# Substitutions in a minibinder against thiol-disulfide isomerase/thioredoxin

The target was a thiol-disulfide isomerase/thioredoxin.

Target sequence: MKKILLFLSLIIAVGCTQAQTTQAPAKPSIDNIPNFKLLSQDSVYITNANLKKGKGVVIIYFSPDCSHCQHMMTELKPDMKKFSNVNVVMATFIQTNMLKMLRDFRKDYKLDEYPNFLTGTEFPNYILQRYYQVATTPYIAIYDRKGKLVKAYDKAPKVDELLATVKKI

Starting binder sequence: QQFSREERYEAMDEFQKQEPFKEFQKLLEAMNSGEFKDQELFDRALDQNYRQFEEFQEEYFRELRQ

Predicted starting complex, target first:
């Protein structure tokens, strides 16, 4: 009385080995503006439909309580009007007092004076974090009028470099 | 407890299937349609829903490790 059930596992191992030997995963392309959906400081959705057509897009992934983000905004204060010809999308994921912290951040930097500065949280999704593989904040991606990537920064750039890039898009 | 980025993504995807999130989602849709306009109550509901997610995340991975 002997069972016949022990020889099916070998075939599967060969297929798995072949599938994995050459694929360093291709880095996800960030060349195109991702589809995003943000909940604004006023609980209104912000999507790609809110972007002014024919203008470049600056995506800033930030945190309102991040010192590097705050420092960048402080340094940008004298030059905020230089962004007037582009869309600025400021995205975050805040864990506590989500929308109140966004409203306070907008107040601190007078963003209501700059209607092209859109702000929102990704909750409940992580679309932009996943797309950019954000490790630290701020993260900045700049797209031209055709929606093609011009530059990305994994930390706050020098203000003059950021402004020169924005001027060209 | 610290969770990896991928663990948070998995837990949030699963939390969106749970009744606490589905209830919150109705409120969120009402805010966006203009049917509901109490921003202070919405702020509290959003923060509560995130705390419910944090509790769910802890339990979800505790169950998986057993």
């Amino acid at each position: 009385m002997k069972k016949i059930l022990l020889f099916l596992s070998l075939i599967i191992a060969v297929g798995c080995t072949q599938a994995q030997t050459t694929q360093a995963p291709a880095k996800p392309s960030i060349d195109n503006i991702p589809n995003f959906k943000l909940l604004s400081q006023d609980s209104v959705y912000i999507t790609n439909a809110n972007l002014k057509k024919g203008k470049g897009v600056v995506i800033i992934y930030f945190s309102p309580d991040c010192s590097h983000c705050q420092h960048m905004m402080t340094e940008l204060k004298p030059d905020m009007k230089k962004f007037s010809n582009v869309n600025v999308v400021m995205a975050t994921f805040i864990q506590t007092n989500m929308l109140k912290m966004l409203r306070d951040f907008r107040k601190d930097y007078k963003l209501d004076e700059y209607p092209n500065f859109l702000t929102g949280t990704e909750f409940p999704n992580y679309i932009l974090q996943r797309y950019y593989q954000v490790a630290t904040t701020p993260y900045i991606a700049i797209y031209d009028r055709k929606g093609k990537l011009v530059k990305a920064y994994d930390k706050a750039p020098k203000v003059d470099e950021l402004l020169a890039t924005v001027k060209k898009i | 407890q610290q969770f990896s980025r991928e663990e948070r993504y998995e837990a949030m995807d699963e939390f969106q299937k749970q009744e606490p999130f589905k209830e919150f989602q109705k409120l969120l849709e009402a805010m966006n349609s203009g049917e509901f306009k109490d921003q202070e109550l919405f702020d509290r509901a959003l923060d509560q829903n995130y705390r419910q997610f944090e509790e769910f995340q802890e339990e979800y991975f505790r169950e998986l490790r057993q």

All structures and binding effects here were predicted by a model, and experiments might show something different.

## Glutamate in place of Leu46

With glutamate in place of Leu46, in the binder's third helix, the modelled interaction became much weaker than that of the starting design. The leucine had nestled among the target's Met98, Leu99 and Phe123. Glutamate touched Met98 and hydrogen-bonded to its backbone, but lost the other two. The new bond probably could not make up for putting a charge into a hydrophobic patch.

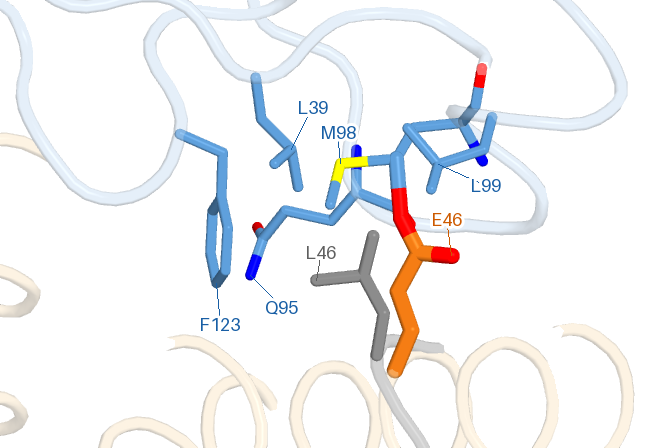
Glutamate in place of Leu46, with the old side chain in gray, the new one in orange, and the target's Met98, Leu99, Phe123 and nearby residues in blue. Each close-up shows one of several predicted models, with close polar atoms joined by dashes; a bond that most other predictions lack is treated as absent in the text.

## Asparagine in place of Leu28, glycine in place of Asp43

A mutant with asparagine in place of Leu28 and glycine in place of Asp43 was far less likely to bind, by the model. It could not be placed reliably on the target. In the starting design, Leu28 in the second helix had rested against the target's Leu39 and Tyr45, while Asp43 in the third formed a salt bridge with the target's Arg103. Losing either the hydrophobic side chain or the charge could have been responsible, and glycine also tends to destabilize helices.

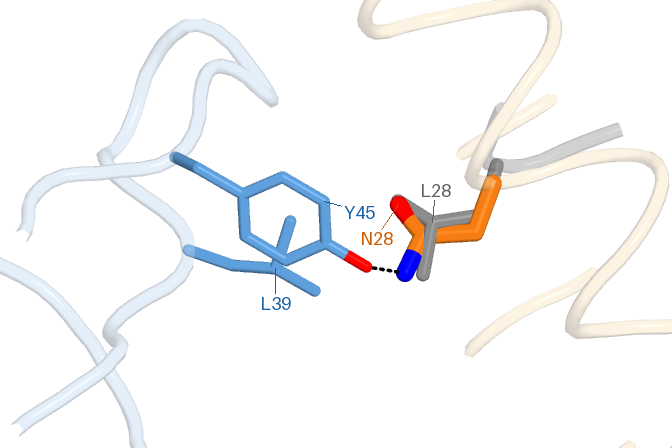
Asparagine in place of Leu28, beside the target's Leu39 and Tyr45.

## Phenylalanine in place of Asn32

Phenylalanine in place of Asn32, in the second helix, was expected to reduce affinity sharply. The asparagine had lain against the target's Tyr45 and hydrogen-bonded to the backbone of Ser43 and Tyr45. The ring touched only Val44. Exposed backbone along a strand favors polar partners, and phenylalanine's inability to make those bonds probably explained the loss.

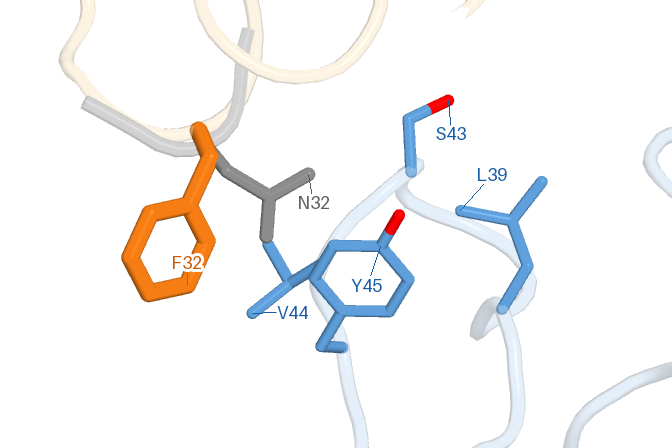
Phenylalanine in place of Asn32, beside the target's Leu39, Ser43, Val44 and Tyr45.

## Glutamine in place of Asn32, phenylalanine in place of Tyr50

Glutamine in place of Asn32, together with phenylalanine in place of Tyr50, strengthened the modelled interaction. Gln32 kept both backbone hydrogen bonds and, being one carbon longer, touched the target's Val44 as well as Tyr45. In the third helix, Tyr50 had met the target's Phe93, Gln95, Met98 and Phe123, whereas Phe50 sat against Ile94 and Gln95. Neither substitution was tested alone, so the gain belonged to the pair. Both were carried forward in what became the best design so far.

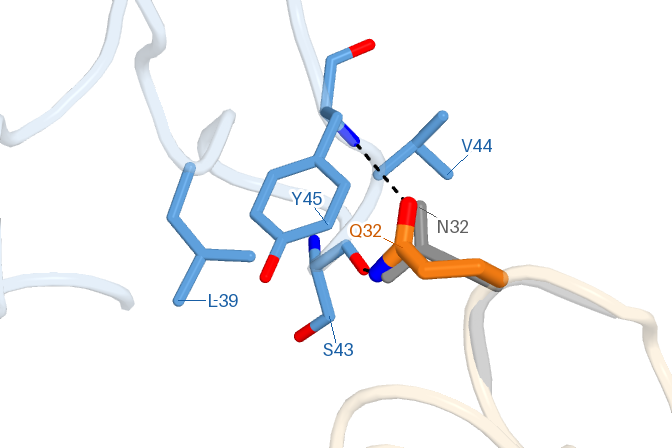
Glutamine in place of Asn32, beside the target's Leu39, Ser43, Val44 and Tyr45.

## Leucine in place of Arg5, lysine in place of Glu58

Predicted affinity stayed about level with the best design so far when the binder had leucine in place of Arg5 and lysine in place of Glu58. Arg5, in the first helix, had hydrogen-bonded to the backbone of the target's Gln133 and Val134, while leucine only grazed Gln129 and Val134. Position 58, in the third helix, had no lasting contact with either charge. Arginine's bonds therefore seemed dispensable here. Neither substitution was kept.

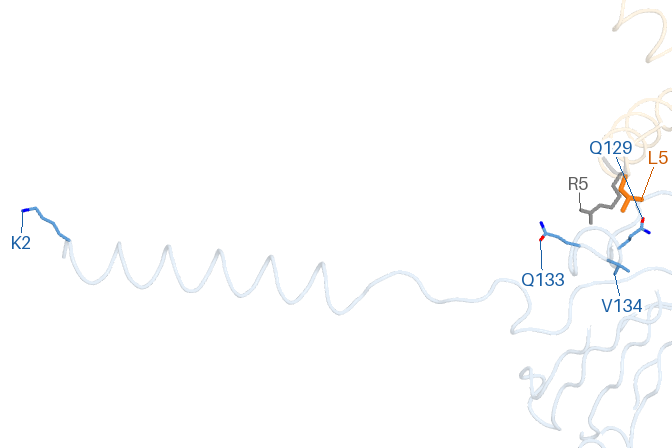
Leucine in place of Arg5, near the target's Gln129, Gln133 and Val134.

## Glycine in place of Phe21, methionine in place of Phe50

The mutant carrying glycine in place of Phe21 and methionine in place of Phe50 was less likely to bind, by the model. Phe21, in the second helix, had covered the target's Phe123 and Pro124, and glycine left that contact empty. Met50 traded the target's Ile94 for Phe93, Met98 and Phe123 while keeping Gln95. Removing the ring at position 21 was a plausible cause, although the two effects were not separated.

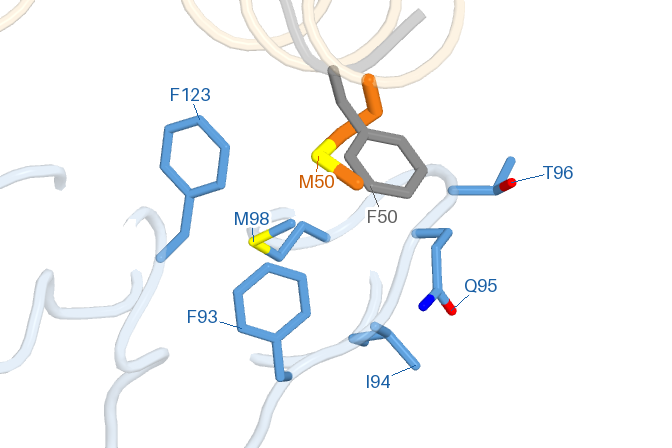
Methionine in place of Phe50, near the target's Phe93, Ile94, Gln95, Met98 and Phe123.

## Leucine in place of Tyr9, methionine in place of Phe50

Combining leucine in place of Tyr9 with methionine in place of Phe50 was expected to reduce affinity greatly. From the first helix, Tyr9 had stretched across the target's Tyr126, Gln129 and Arg130, with a hydrogen bond to Gln129 and another from its own backbone to Arg130. Leucine retained only the Tyr126 contact, and Met50 touched only the target's Ile94. The binder also shifted on the target. Thinner contact at both sites may have contributed.

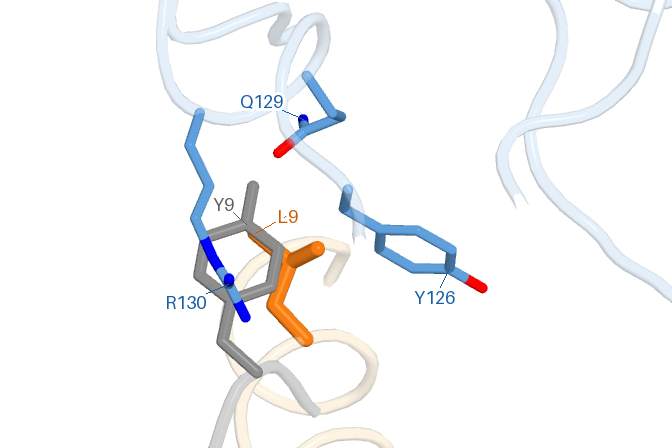
Leucine in place of Tyr9, beside the target's Tyr126, Gln129 and Arg130.

## Glutamine in place of Arg51, leucine in place of Phe61

Glutamine in place of Arg51 and leucine in place of Phe61 left the modelled interaction essentially unchanged. Neither of these third-helix positions engaged the target consistently before or after, which probably explained the tolerance. Some contacts of the binder's Tyr9 and Gln16 lapsed without evident cost. The pair was not retained.

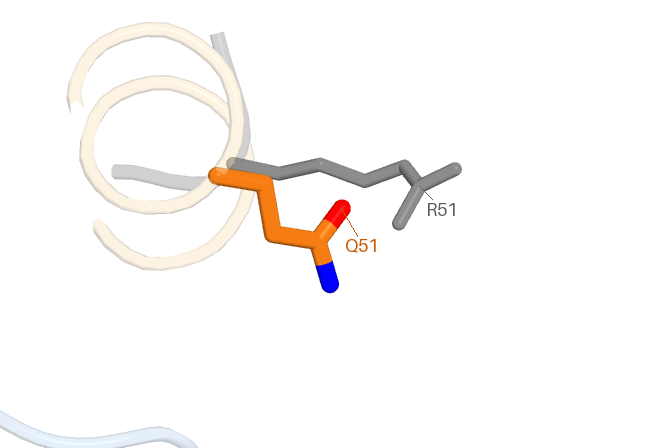
Glutamine in place of Arg51, with no target residue near enough to be drawn.

## Tyrosine in place of Gln16, arginine in place of Asn49

The modelled interaction weakened greatly with tyrosine in place of Gln16 and arginine in place of Asn49. Gln16, in the first helix, had touched the target's Pro124 and hydrogen-bonded to Asn125. Tyrosine touched both and bonded to their backbone. Position 49, in the third helix, merely brushed the target's Phe123 in either form.

These local contacts did not explain the drop. However, the binder's Met12 lost hold of Phe123 and Pro124, so the bulky tyrosine may have crowded its neighbor.

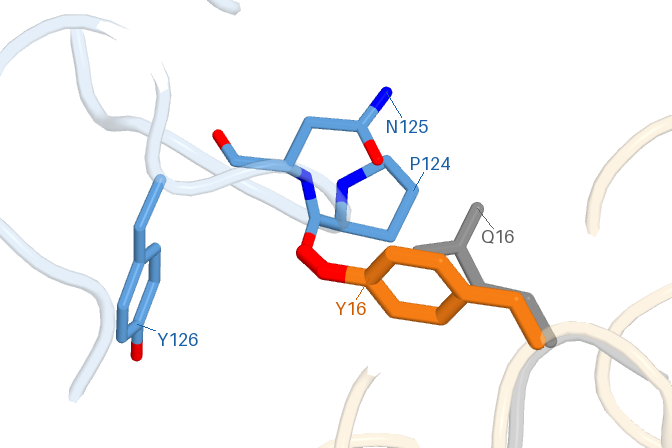
Tyrosine in place of Gln16, beside the target's Pro124, Asn125 and Tyr126.

## Glutamine in place of Arg5, asparagine in place of Asp47

With glutamine in place of Arg5 and asparagine in place of Asp47, the binder was about as likely to bind as the best design so far, by the model. Gln5 kept the bond to the backbone of the target's Val134 but lost that to Gln133. In the third helix, Asp47 had bonded to the backbone of the target's Asn97, and asparagine added a side-chain bond and closer contact with that residue. The effects may have been small or may have cancelled. Neither substitution was adopted from this mutant.

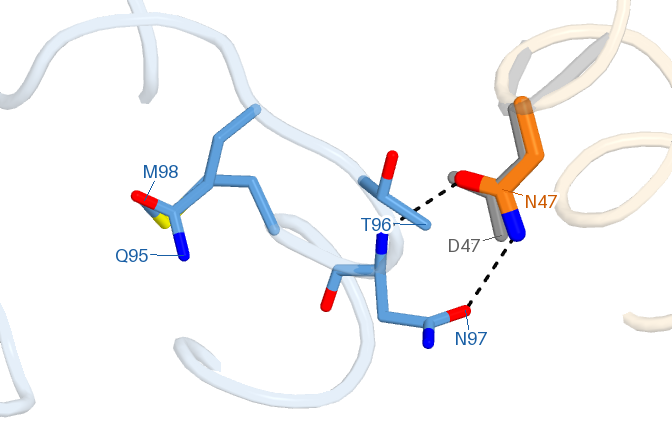
Asparagine in place of Asp47, near the target's Gln95, Thr96, Asn97 and Met98.

## Phenylalanine in place of Tyr9

Phenylalanine in place of Tyr9 made no appreciable difference to predicted affinity. The ring still lay across the target's Tyr126, Gln129 and Arg130, and the backbone bond to Arg130 survived. Only the hydrogen bond to Gln129 disappeared, suggesting that the tyrosine hydroxyl contributed little. Tyrosine stayed in the design.

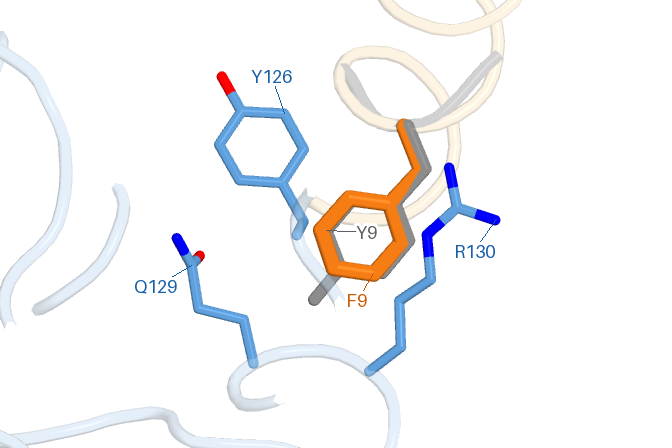
Phenylalanine in place of Tyr9, with the old binder overlaid on the new pose, beside the target's Tyr126, Gln129 and Arg130.

## Serine in place of Tyr9

Serine in place of Tyr9 made binding much less likely, by the model. It touched and hydrogen-bonded to the target's Arg130, but tyrosine's contacts with Tyr126 and Gln129 were gone, and the binder moved. Serine was probably too short to span this part of the surface.

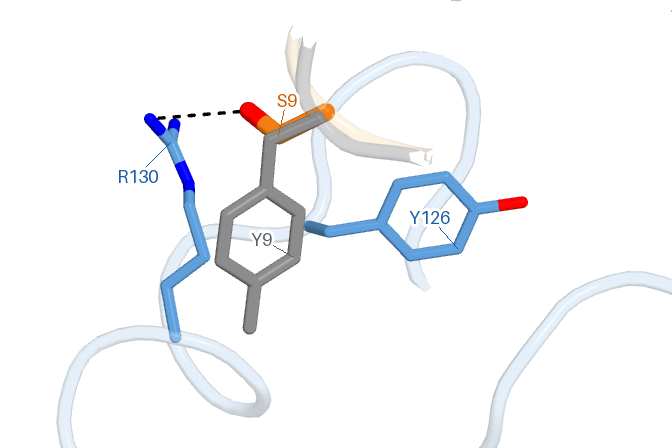
Serine in place of Tyr9, with the old binder overlaid on the new pose, beside the target's Tyr126 and Arg130.

## Histidine in place of Arg5, phenylalanine in place of Gln32

A large reduction in affinity was expected for histidine in place of Arg5 combined with phenylalanine in place of Gln32. The model found no dependable binding position, so new contacts could not be assigned. Arg5 had bonded to the target's backbone at Gln133 and Val134, and Gln32 at Ser43 and Tyr45. Position 32 was the likelier cause, since phenylalanine alone had already done badly there and position 5 had tolerated other residues.

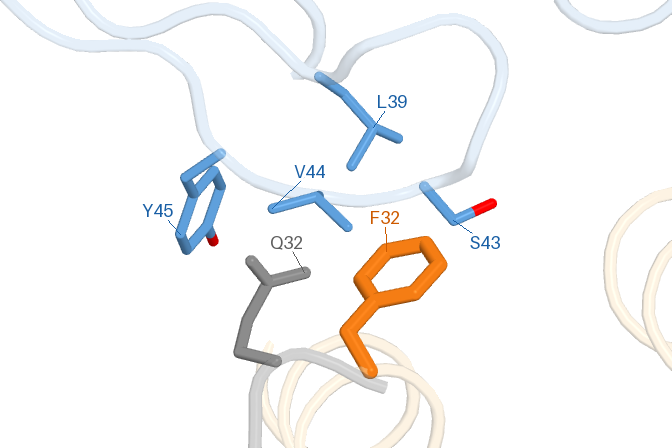
Phenylalanine in place of Gln32, with the mutant overlaid on the earlier design's pose, beside the target's Leu39, Ser43, Val44 and Tyr45.

## Asparagine in place of Tyr9, phenylalanine in place of Asp43

Asparagine in place of Tyr9 and phenylalanine in place of Asp43 gave a far weaker modelled interaction. Again the binder's placement was too uncertain to interpret. The substitutions removed both the ring that had spanned the target's Tyr126, Gln129 and Arg130 and the charge that had paired with its Arg103. Either loss could have mattered.

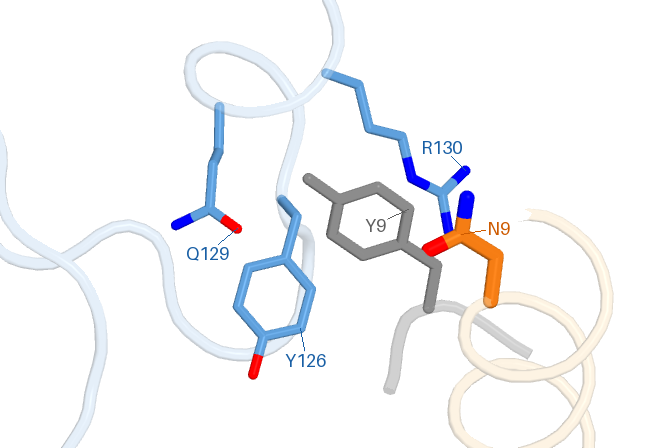
Asparagine in place of Tyr9, with the mutant overlaid on the earlier design's pose, beside the target's Tyr126, Gln129 and Arg130.

## Tyrosine in place of Phe42

Tyrosine in place of Phe42, in the third helix, was expected to reduce affinity severely. Phenylalanine had fitted against the target's Leu39, Ser43 and Leu99, but tyrosine kept only Ser43. The binder's Phe24 also lost contact with the target's Phe123. The site between the two leucines probably offered neither room nor a polar partner for the added hydroxyl.

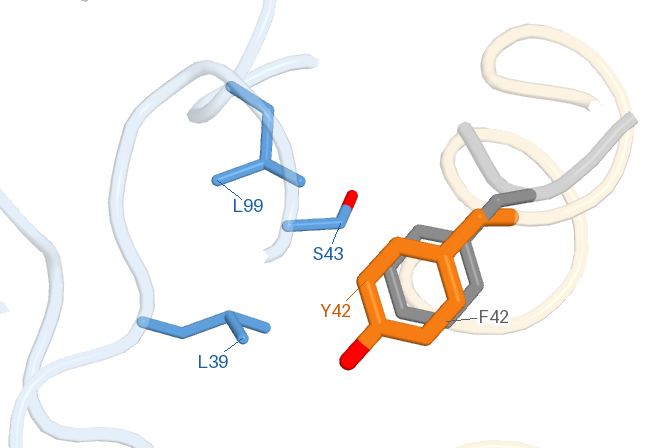
Tyrosine in place of Phe42, beside the target's Leu39, Ser43 and Leu99.

## Glutamine in place of Tyr9

Glutamine in place of Tyr9 was expected to enhance affinity. Where tyrosine had lain across the target's Tyr126, Gln129 and Arg130, glutamine touched Asn125 and Arg130 and hydrogen-bonded to Asn125 and the backbone of Tyr126. The binder's Arg5 gained contacts with the target's Gln129, Arg130 and Gln133, although the salt bridge from the binder's Asp13 to Arg130 was among several contacts lost.

Glutamine apparently replaced ring packing with hydrogen bonds to the loop, which leucine could not form and serine and asparagine may have been too short to reach. This mutant became the best design so far.

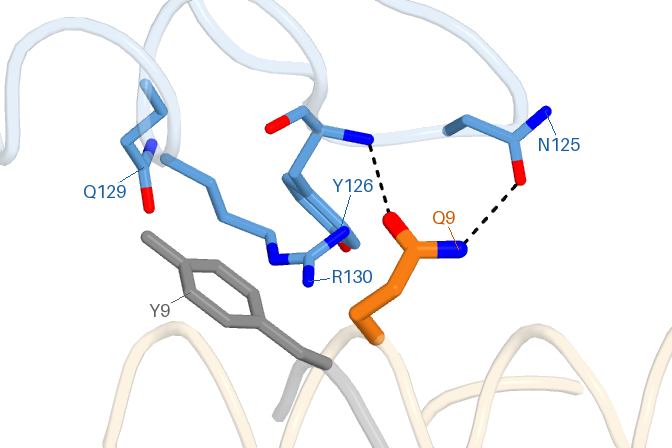
Glutamine in place of Tyr9, beside the target's Asn125, Tyr126, Gln129 and Arg130.

## Arginine in place of Met31, asparagine in place of Asp47

Arginine in place of Met31, along with asparagine in place of Asp47, made the binder more likely to bind, by the model. Met31, in the second helix, had only skimmed the target's Ser43. Arginine lay against it and hydrogen-bonded both to it and to the backbone of the target's Asp42. Asn47 gave up aspartate's contact with the target's Thr96, kept the bond to the Asn97 backbone and added one to its side chain.

Arginine's long, polar side chain seemed well suited to this site, and Asn47 had brought no gain in an earlier pairing. Neither was tested alone, however, so the credit remained shared. Both were carried forward.

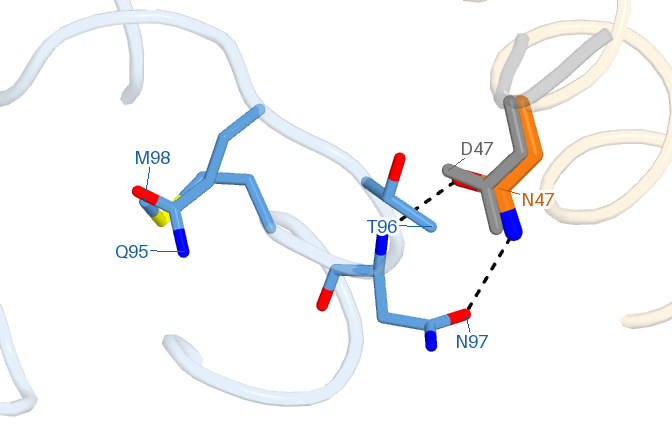
Asparagine in place of Asp47, near the target's Gln95, Thr96, Asn97 and Met98.

## The final design

That last mutant was the best overall, with a confidently modelled interface that was predicted to be far stronger than the starting design's. It carried Gln9, Arg31, Gln32, Asn47 and Phe50.

Final binder sequence: QQFSREERQEAMDEFQKQEPFKEFQKLLEARQSGEFKDQELFDRALNQNFRQFEEFQEEYFRELRQ

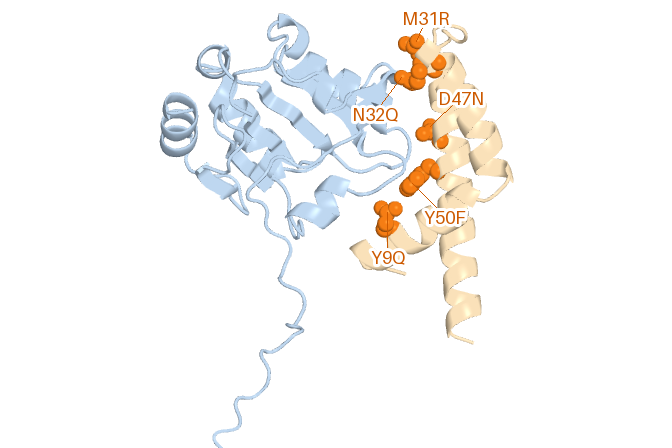
The whole final complex, with the target in pale blue, the binder in pale orange and the side chains that differ from the start as orange spheres.

## What the predictions favored against this target

The predictions favored a hydrophobic center. The binder's Phe42 and Leu46 covered the target's Leu39, Ile94, Leu99 and Phe123, with Phe21, Phe24 and Leu28 also gathered around Phe123, and Phe50 against Ile94 and Gln95. A charge at position 46 or a hydroxyl on the ring at 42 was enough to weaken the modelled interaction greatly.

Around that center, they favored polar side chains able to reach the target's backbone. Binder position 32 suited an amide facing the target's Ser43 and Tyr45, and did poorly with phenylalanine. Position 9 did best with glutamine bonded to the target's Asn125 and Tyr126, accepted an aromatic ring, and fared badly with serine. The binder's Arg31 and Asn47 extended this hydrogen bonding and helped as a pair.

On evidence from double mutants only, the predictions also favored keeping the binder's Asp43 opposite the target's Arg103, retaining Phe21 and Leu28, and avoiding tyrosine at position 16 together with arginine at 49. Binder positions 51, 58 and 61 lay off the interface and tolerated the substitutions tried, while position 5 accepted leucine or glutamine despite touching the target.